Mutating a nanobody against a BON domain protein

The target is a BON domain-containing protein from Nitrospirillum amazonense, possibly a single domain of it: MPRLPEVPLAFVVSAALRRHSLLSLQWLSVSGTGSEVTLRGRVDNWPLRTLAEHIAWAVPGVARVHNLVDVEP

The starting binder is a nanobody of 126 residues: QVQLVESGGGLVQAGGSLRLSCAVSGRTSGIAVAGWFRQAPGKEREFVATIIVAIGDPLYADSVKGRFTISRDTAKNMVFLQMNSLKIEDTALYYCAVFDWTGDVWVFPREEDYYWGQGTQVTVSS

Predicted starting complex, target first:
């Protein structure tokens, strides 16, 4: 089995996002390095885009969030 | 390039327990998410449990919460499903599935994004 890298914050942010049922029908991915994460995908409305970003910022250790999520109802 | 072999299925009485195992082999960049899905005759395949492998974070379908536990052994590249308090409605073909890491972690990976095993039958009798 390949060795797992140091736990990237992307996995922790993804875990936080998948706990929110409001996001369950949305297309979201997380990437990033160090303390910086990038959100990508498409959500139905602006409140959902904002929710995803707020959840990412709330994860301990996140210092920067790049929100590249599109809104496409 | 990724191969999944499930084992541990069988016939068990209601209220009993089974432990499913999934051995993952072949070339991977690293397993980001692993999980178990099931399909009963005449029904669509449904989510049972997934785990974010790097951090051991599980997620369960409401129908199995409190009865099933997903886990993994990263050194052995294995994924497990401990099934307790089994019910007749748990009867299904159980599939192991993995999502290979590509630099992005999809929050809710789609079925087409997973590699799938062939399944192991679990039959629960009264």
């Amino acid at each position: 089995m390949p060795r797992l890298p140091e736990v990237p914050l992307a996995f922790v942010v993804s875990a936080a996002l998948r706990r929110h049922s409001l996001l369950s029908l949305q297309w979201l991915s997380v990437s990033g390095t160090g303390s910086e994460v990038t959100l990508r995908g498409r959500v139905d409305n602006w409140p959902l885009r904002t929710l995803a970003e707020h959840i990412a910022w709330a994860v301990p250790g996140v210092a920067r969030v790049h929100n590249l999520v599109d809104v496409e109802p | 390039q990724v191969q999944l072999v499930e084992s541990g299925g069988g016939l068990v009485q209601a209220g009993g327990s089974l432990r499913l195992s999934c051995a993952v082999s072949g070339r991977t960049s690293g397993i980001a998410v692993a999980g178990w899905f099931r399909q009963a005759p005449g029904k669509e395949r449904e989510f049972v449990a997934t785990i974010i492998v790097a951090i051991g974070d599980p997620l369960y379908a409401d129908s199995v919460k409190g009865r099933f536990t997903i886990s993994r052994d990263t050194a052995k590249n294995m994924v497990f499903l401990q099934m307790n308090s089994l019910k007749i409605e748990d009867t299904a073909l159980y599939y192991c599935a993995v999502f290979d890491w590509t630099g992005d972690v999809w929050v809710f990976p789609r079925e087409e994004d997973y590699y799938w095993g062939q399944g192991t039958q679990v039959t629960v009798s009264s």

Residues are numbered sequentially along each chain, without an antibody numbering scheme. All structures and binding changes here are computed, and none is measured in the laboratory.

The site on the target includes a helix carrying Phe11, Ser14, Ala15, Arg18 and Arg19, and a neighboring strand running from Leu28 to Ser31. The nanobody's CDR2 loop lies against the helix, while CDR3 pairs with the strand through backbone hydrogen bonds. Each step mutates the parent sequence, meaning the best design so far, and is judged against it.

The first step, Val105Tyr in CDR3, is predicted to impair binding severely. Val105 packs against the target's Phe11 and Ser14 while its backbone hydrogen-bonds to Val30. With tyrosine, no reliable complex emerges. Valine is compact and suits strand geometry, and an aromatic ring probably needs more room than this spot offers.

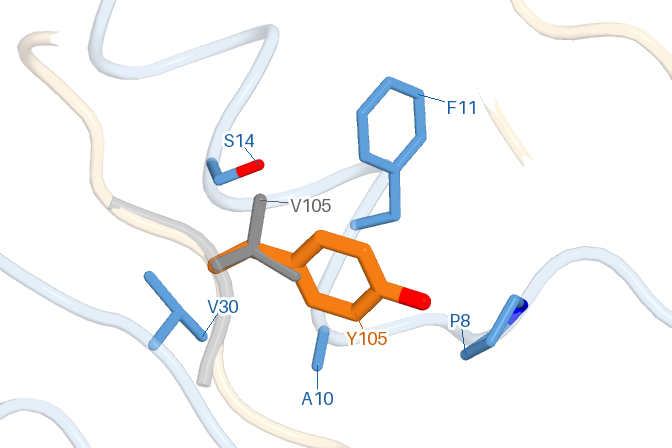
Val105Tyr near the target's Phe11, Ser14 and Val30, with the old side chain gray, the new one orange and target residues blue. Throughout, dashed lines are the polar contacts of just the one model drawn; a bond that most other predictions lack is treated as absent in the text.

Trp101Val with Phe108Asp, both in CDR3, is expected to hurt badly. Trp101 rests on the target's Phe11, and Phe108 covers its Arg18, Leu23 and Ser24. The variant has no dependable binding position. Losing two aromatic surfaces is a plausible cause, although the share of each is unknown.

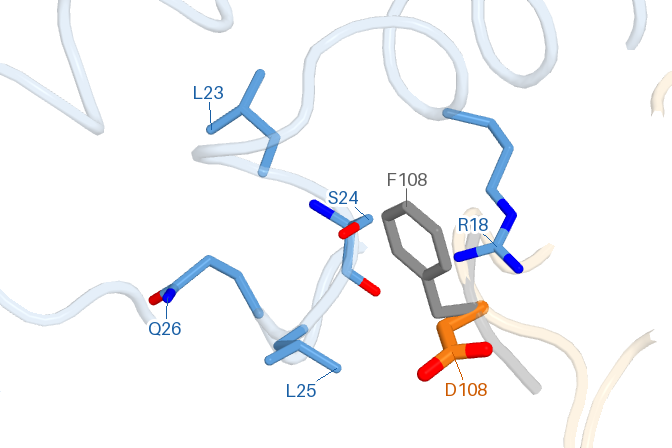
Phe108Asp beside the target's Arg18, Leu23 and Ser24.

Combining Ile55Phe in CDR2 with Trp106His in CDR3 is predicted to diminish binding sharply. Ile55 fits against the target's Val7, Phe11 and Val12, and Trp106 lies along its Trp27, Leu28 and Ser29. The variant cannot be placed with confidence. Phenylalanine may crowd the first patch, or the smaller, more polar histidine may cover the second poorly.

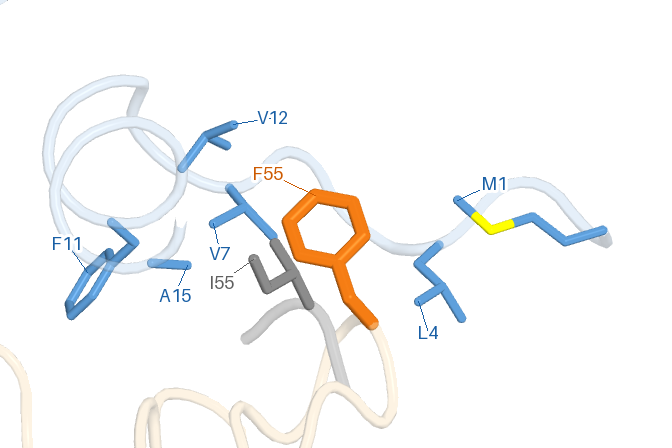
Ile55Phe among the target's Val7, Phe11 and Val12.

Asp104Asn in CDR3 is predicted to leave binding about the same. The aspartate touches the target's Ser29, hydrogen-bonds to Ser31 and forms a salt bridge with Arg40, whereas the neutral asparagine only rests against Ser31. This salt bridge therefore seems dispensable, perhaps because water competes well for the two charges. The parent keeps its aspartate.

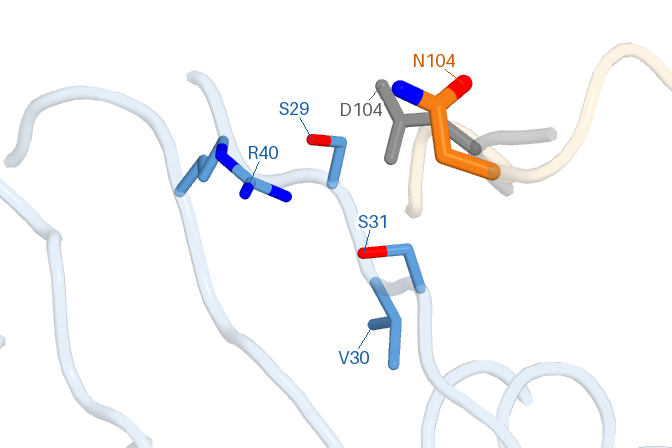
Asp104Asn near the target's Ser29, Ser31 and Arg40.

Val33Ile in CDR1 together with Asp104Glu is predicted to improve binding. Position 33 has no lasting target contact with either side chain. The longer glutamate at 104 hydrogen-bonds to the target's Ser29 and leans on Ser31, without the Arg40 salt bridge. The gain could come from this rearrangement or from isoleucine supporting the loops indirectly. Both mutations enter the parent sequence.

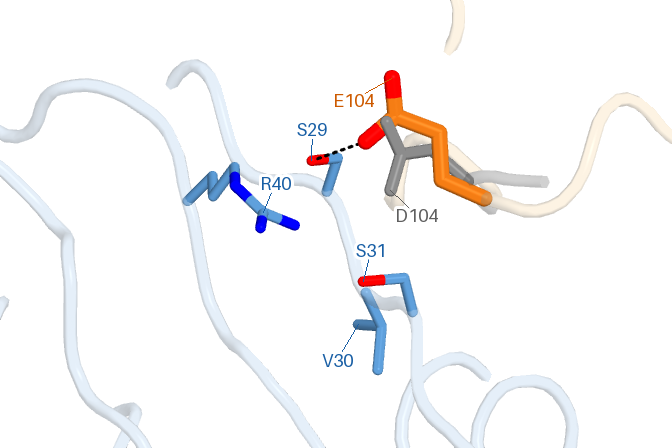
Asp104Glu near the target's Ser29, Ser31 and Arg40.

In CDR2, Asp57Gln is expected to hurt greatly. Asp57 sits against the target's Ala15, forms salt bridges with Arg18 and Arg19, and shares a hydrogen bond with Arg18 that involves the backbone. Glutamine gives no credible complex. It can still hydrogen-bond, but it is longer and has no negative charge to offer the arginines.

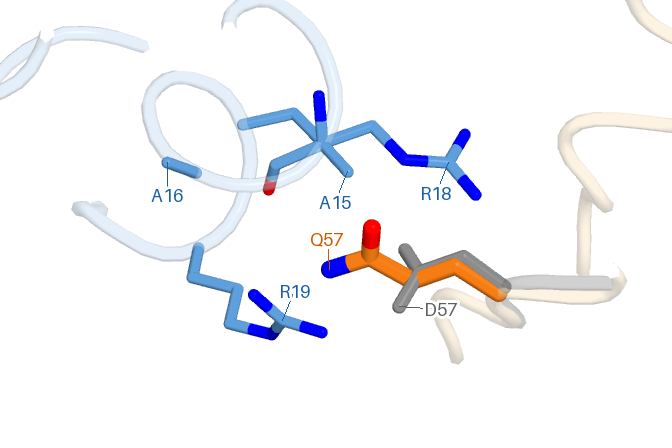
Asp57Gln, overlaid on the parent's pose, with the target's Ala15, Arg18 and Arg19.

A large loss of binding is predicted for Ala32Asn in CDR1 with Val105Leu. In the parent, Ala32 touches the target's Phe11, while Val105 now packs against Ala10 and keeps its backbone bond to Val30. The variant's placement is uncertain. Leucine is longer than valine and branches farther from the backbone, so it may fit poorly, but this step cannot separate the two mutations.

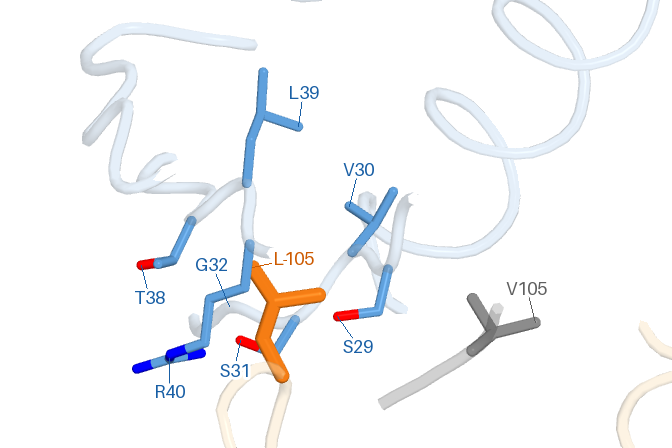
Val105Leu, overlaid on the parent's pose, near the target's Ser29, Val30 and Ser31.

Asp57Leu is predicted to impair binding heavily. Leucine branches much as aspartate does and could in principle cover the target's Ala15, but it cannot form salt bridges with Arg18 and Arg19. No trustworthy complex results, which suggests that shape alone is insufficient here.

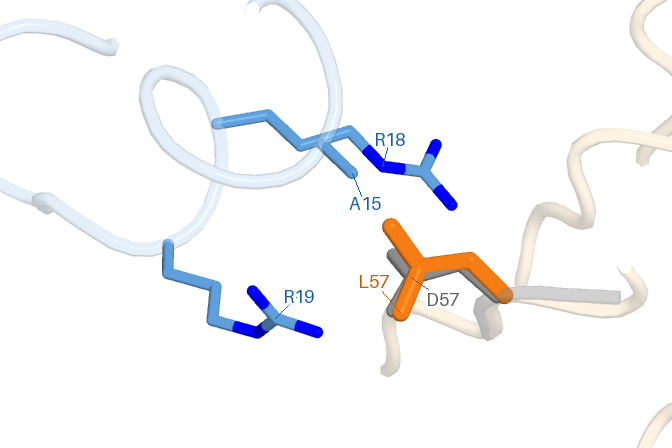
Asp57Leu, overlaid on the parent's pose, with the target's Ala15, Arg18 and Arg19.

The CDR2 pair Pro58Asp and Leu59Trp is expected to hurt considerably. Pro58 only grazes the target's Arg18 in the parent, and Leu59 packs against it. Although the variant adds an acid near that arginine, it finds no convincing position on the target. Removing proline may loosen the loop, or tryptophan may be too bulky.

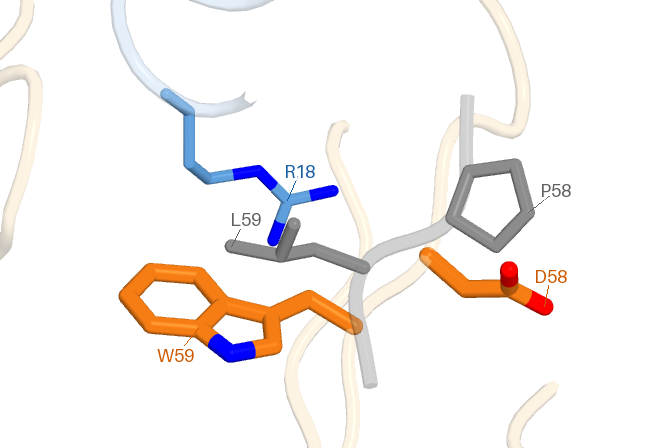
Pro58Asp and Leu59Trp beside the target's Arg18.

Asp57Ala with Gly103Asp in CDR3 is predicted to diminish binding drastically. Alanine lacks the carboxylate that pairs with the target's Arg18 and Arg19, and aspartate replaces a glycine that just brushes Val30 and Ser31. The complex is no longer well defined. Given the earlier results at 57, the lost salt bridges could suffice as an explanation, leaving the effect of Gly103Asp unknown.

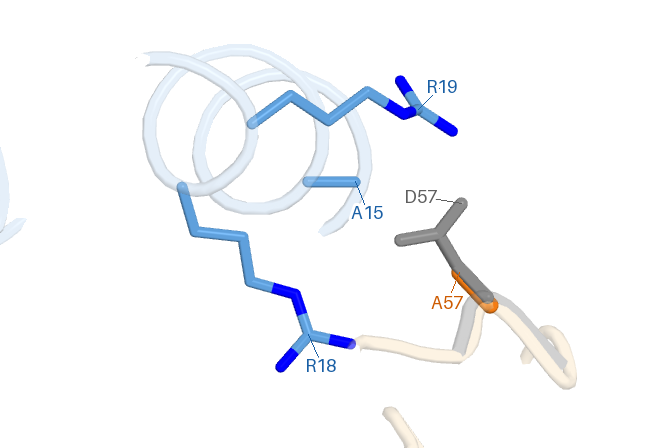
Asp57Ala, overlaid on the parent's pose, with the target's Ala15, Arg18 and Arg19.

For Asp57His, the prediction is much weaker binding. Histidine is polar and can sometimes stack on arginine, but it is neutral or positive and cannot replace the salt bridges to the target's Arg18 and Arg19. Its contacts cannot be read, because the modelled complex is unreliable.

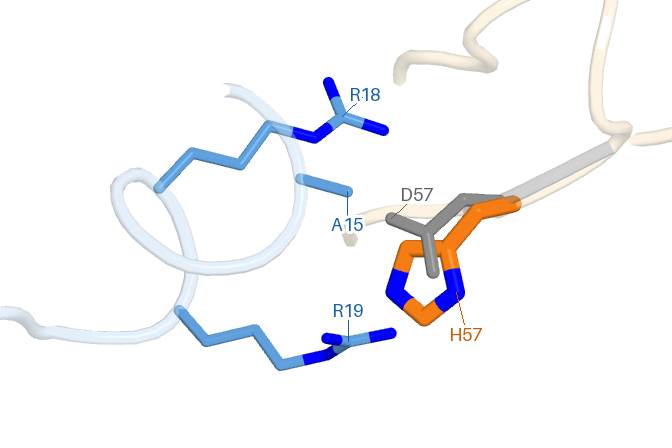
Asp57His, overlaid on the parent's pose, with the target's Ala15, Arg18 and Arg19.

Asp57Asn is also predicted to impair binding severely. Asparagine nearly matches aspartate in size and shape, yet it yields no dependable complex. This is the clearest sign that the target's Arg18 and Arg19 call for negative charge. The same mutation at binder position 104 makes little difference, so salt bridges within one interface can differ widely in importance.

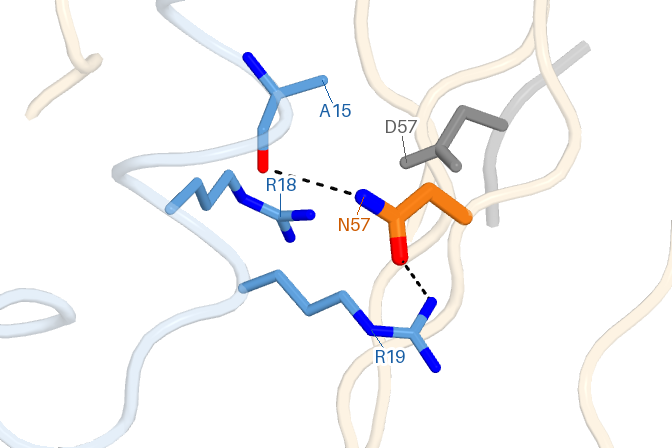
Asp57Asn with the target's Ala15, Arg18 and Arg19.

Gly103Ile with Arg110Lys, both in CDR3, is expected to hurt substantially. Isoleucine skims the target's Val30 and Ser31 as glycine does, and lysine lies against Trp27 as arginine does. The binder's Glu104 even gains a salt bridge with the target's Arg40. These contacts do not explain the loss, though a branched residue in place of glycine might strain the loop.

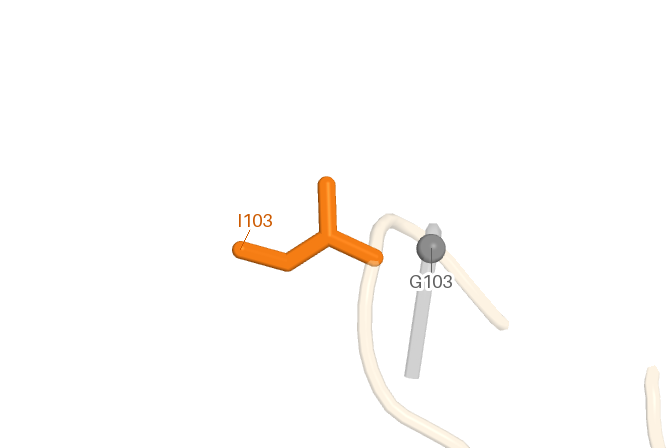
Gly103Ile, with no target residue close enough to be drawn.

Ala32Pro in CDR1 is predicted to diminish binding. Both alanine and proline touch the target's Phe11, so the contacts offer no clear reason. Proline restricts the backbone and removes an amide hydrogen, either of which may disfavor the shape CDR1 adopts.

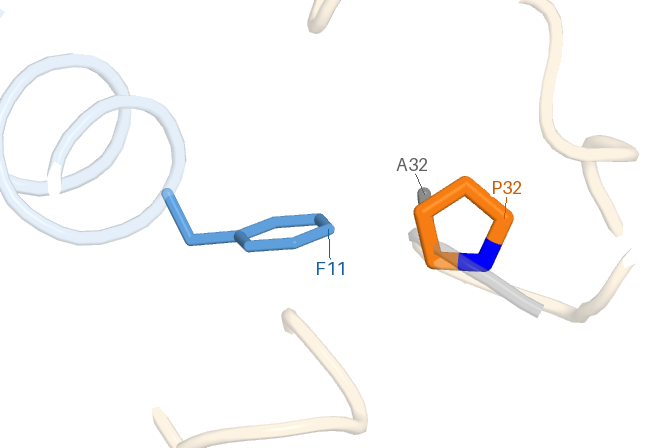
Ala32Pro beside the target's Phe11.

Thr50Val with Pro58Asp, both in CDR2, is predicted to impair binding greatly. Thr50 hydrogen-bonds to the target's Arg18, which Pro58 touches only lightly. Valine keeps threonine's shape but lacks its hydroxyl, and the variant cannot be positioned reliably. The missing hydrogen bond may matter, but Pro58Asp appears in both unfavorable CDR2 pairs and could be responsible instead.

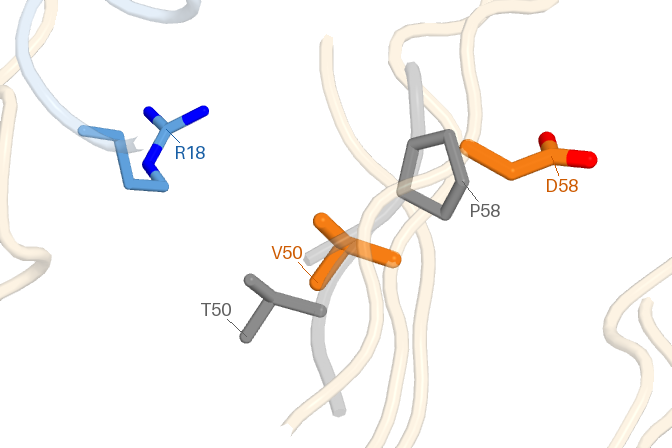
Thr50Val and Pro58Asp around the target's Arg18.

In CDR3, Gly103Glu with Val107Glu is expected to hurt badly. Gly103 makes only glancing contact with the target's Val30 and Ser31. Val107 nestles among the target's Leu17, Arg18 and Leu28, with a backbone hydrogen bond to Leu28. No credible complex remains. Burying a charge between two leucines is probably costly even with an arginine nearby, although the glycine mutation may contribute.

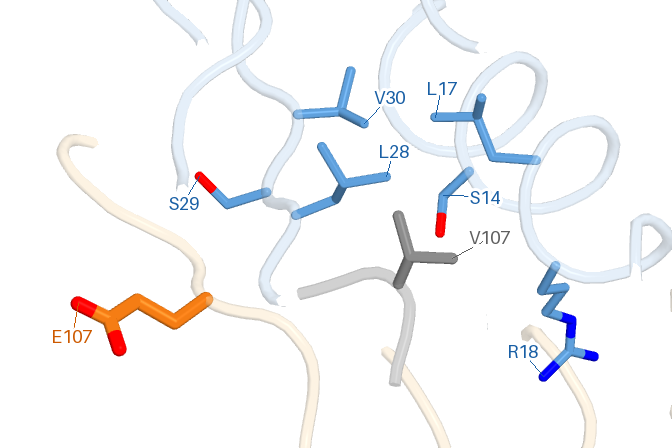
Val107Glu, overlaid on the parent's pose, among the target's Leu17, Arg18 and Leu28.

Phe99Asp in CDR3 is predicted to boost binding. Neither residue makes a sustained contact with the target, so the effect appears indirect. Aspartate may favor the bound shape of the loop, or its charge may complement the arginine-bearing site from a distance. The mutation joins the parent sequence.

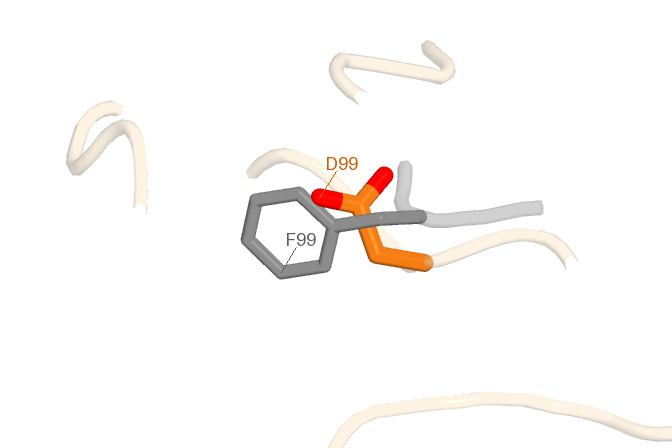
Phe99Asp, with no target residue close enough to be drawn.

Ala32Asn with Asp100Glu in CDR3 is expected to help. Alanine in this parent scarcely reaches the target's Phe11, whereas asparagine packs against it. Position 100 has no steady target contact before or after, and contact with the target's Ser14 passes from the binder's Val105 to Val107. Fuller coverage of Phe11 may contribute, but neither mutation is tested alone. Both are carried forward. That Asn32 is tolerated here also points to Val105Leu as the likelier problem in their earlier pairing, although the parent has since changed.

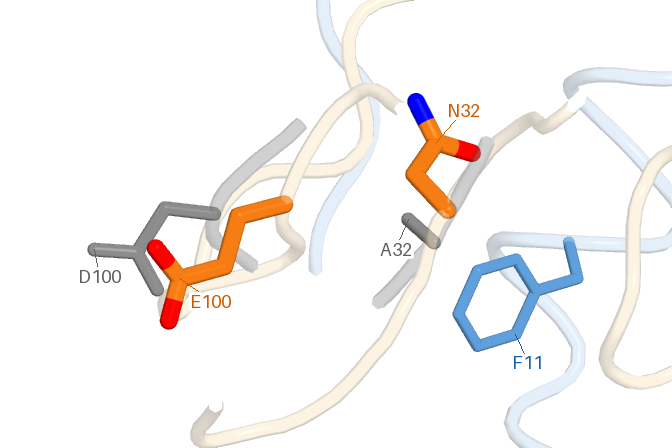
Ala32Asn and Asp100Glu, with the target's Phe11.

The CDR3 pair Gly103Pro and Phe108His is predicted to impair binding. Proline, like glycine, hardly touches the target strand. Histidine keeps phenylalanine's contacts with the target's Arg18 and Ser24 but loses Leu23. The rest of the loop adjusts: Trp101 leaves the target's Phe11, and Ser14 exchanges its contact with Val107 for one with Val105 and a backbone-mediated hydrogen bond with Trp106. Poorer hydrophobic coverage or a stiffer loop could account for the result, and the parent stands.

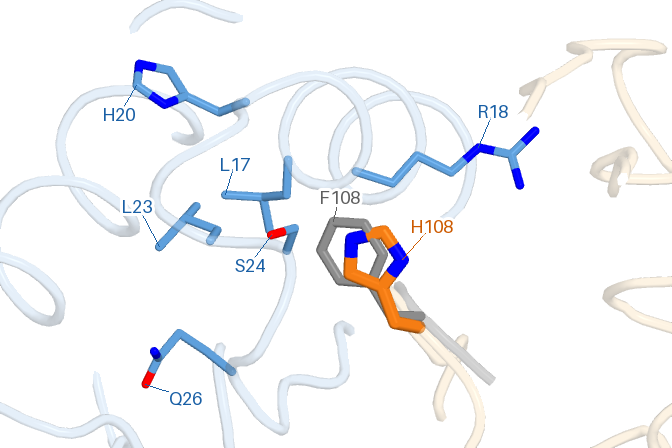
Phe108His near the target's Arg18, Leu23 and Ser24.

The best design overall carries Ala32Asn, Val33Ile, Phe99Asp, Asp100Glu and Asp104Glu. It is predicted to bind far better than the starting nanobody, with a confidently modelled interface in which Glu104 reaches both Ser29 and Arg40 of the target.

Its sequence is: QVQLVESGGGLVQAGGSLRLSCAVSGRTSGINIAGWFRQAPGKEREFVATIIVAIGDPLYADSVKGRFTISRDTAKNMVFLQMNSLKIEDTALYYCAVDEWTGEVWVFPREEDYYWGQGTQVTVSS

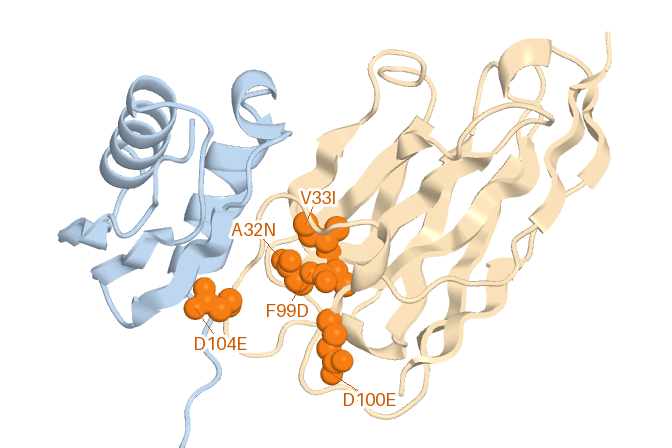
The whole final complex, with the target pale blue, the binder pale orange and side chains that differ from the start shown as orange spheres.

The predictions favor a binder that meets the target's Arg18 and Arg19 with aspartate at position 57, where polar and hydrophobic replacements alike fare poorly. Thr50, Ile52 and Leu59 complete the surroundings of Arg18. Along the target strand, the favored arrangement has compact valines at 105 and 107, bonded through their backbones to Val30 and Leu28. Nonpolar side chains cover the nearby patches: Ile52, Ala54, Ile55 and Trp101 around the target's Phe11, Trp106 by its Trp27, and Phe108 by its Leu23. Much of the evidence for these packing residues comes from paired mutations or contacts alone, so it is less firm.

The predicted gains lie around this core, with Asn32 against the target's Phe11, Glu104 at a tolerant polar position, and Ile33, Asp99 and Glu100 outside direct contact. Of these, only Asp99 shows its benefit in isolation. The predictions argue against removing the charge at 57, enlarging 105 or placing proline at 32. More tentatively, they discourage burying a charge at 107, shrinking the aromatic residues, and replacing Pro58 or Gly103, which may help shape their loops.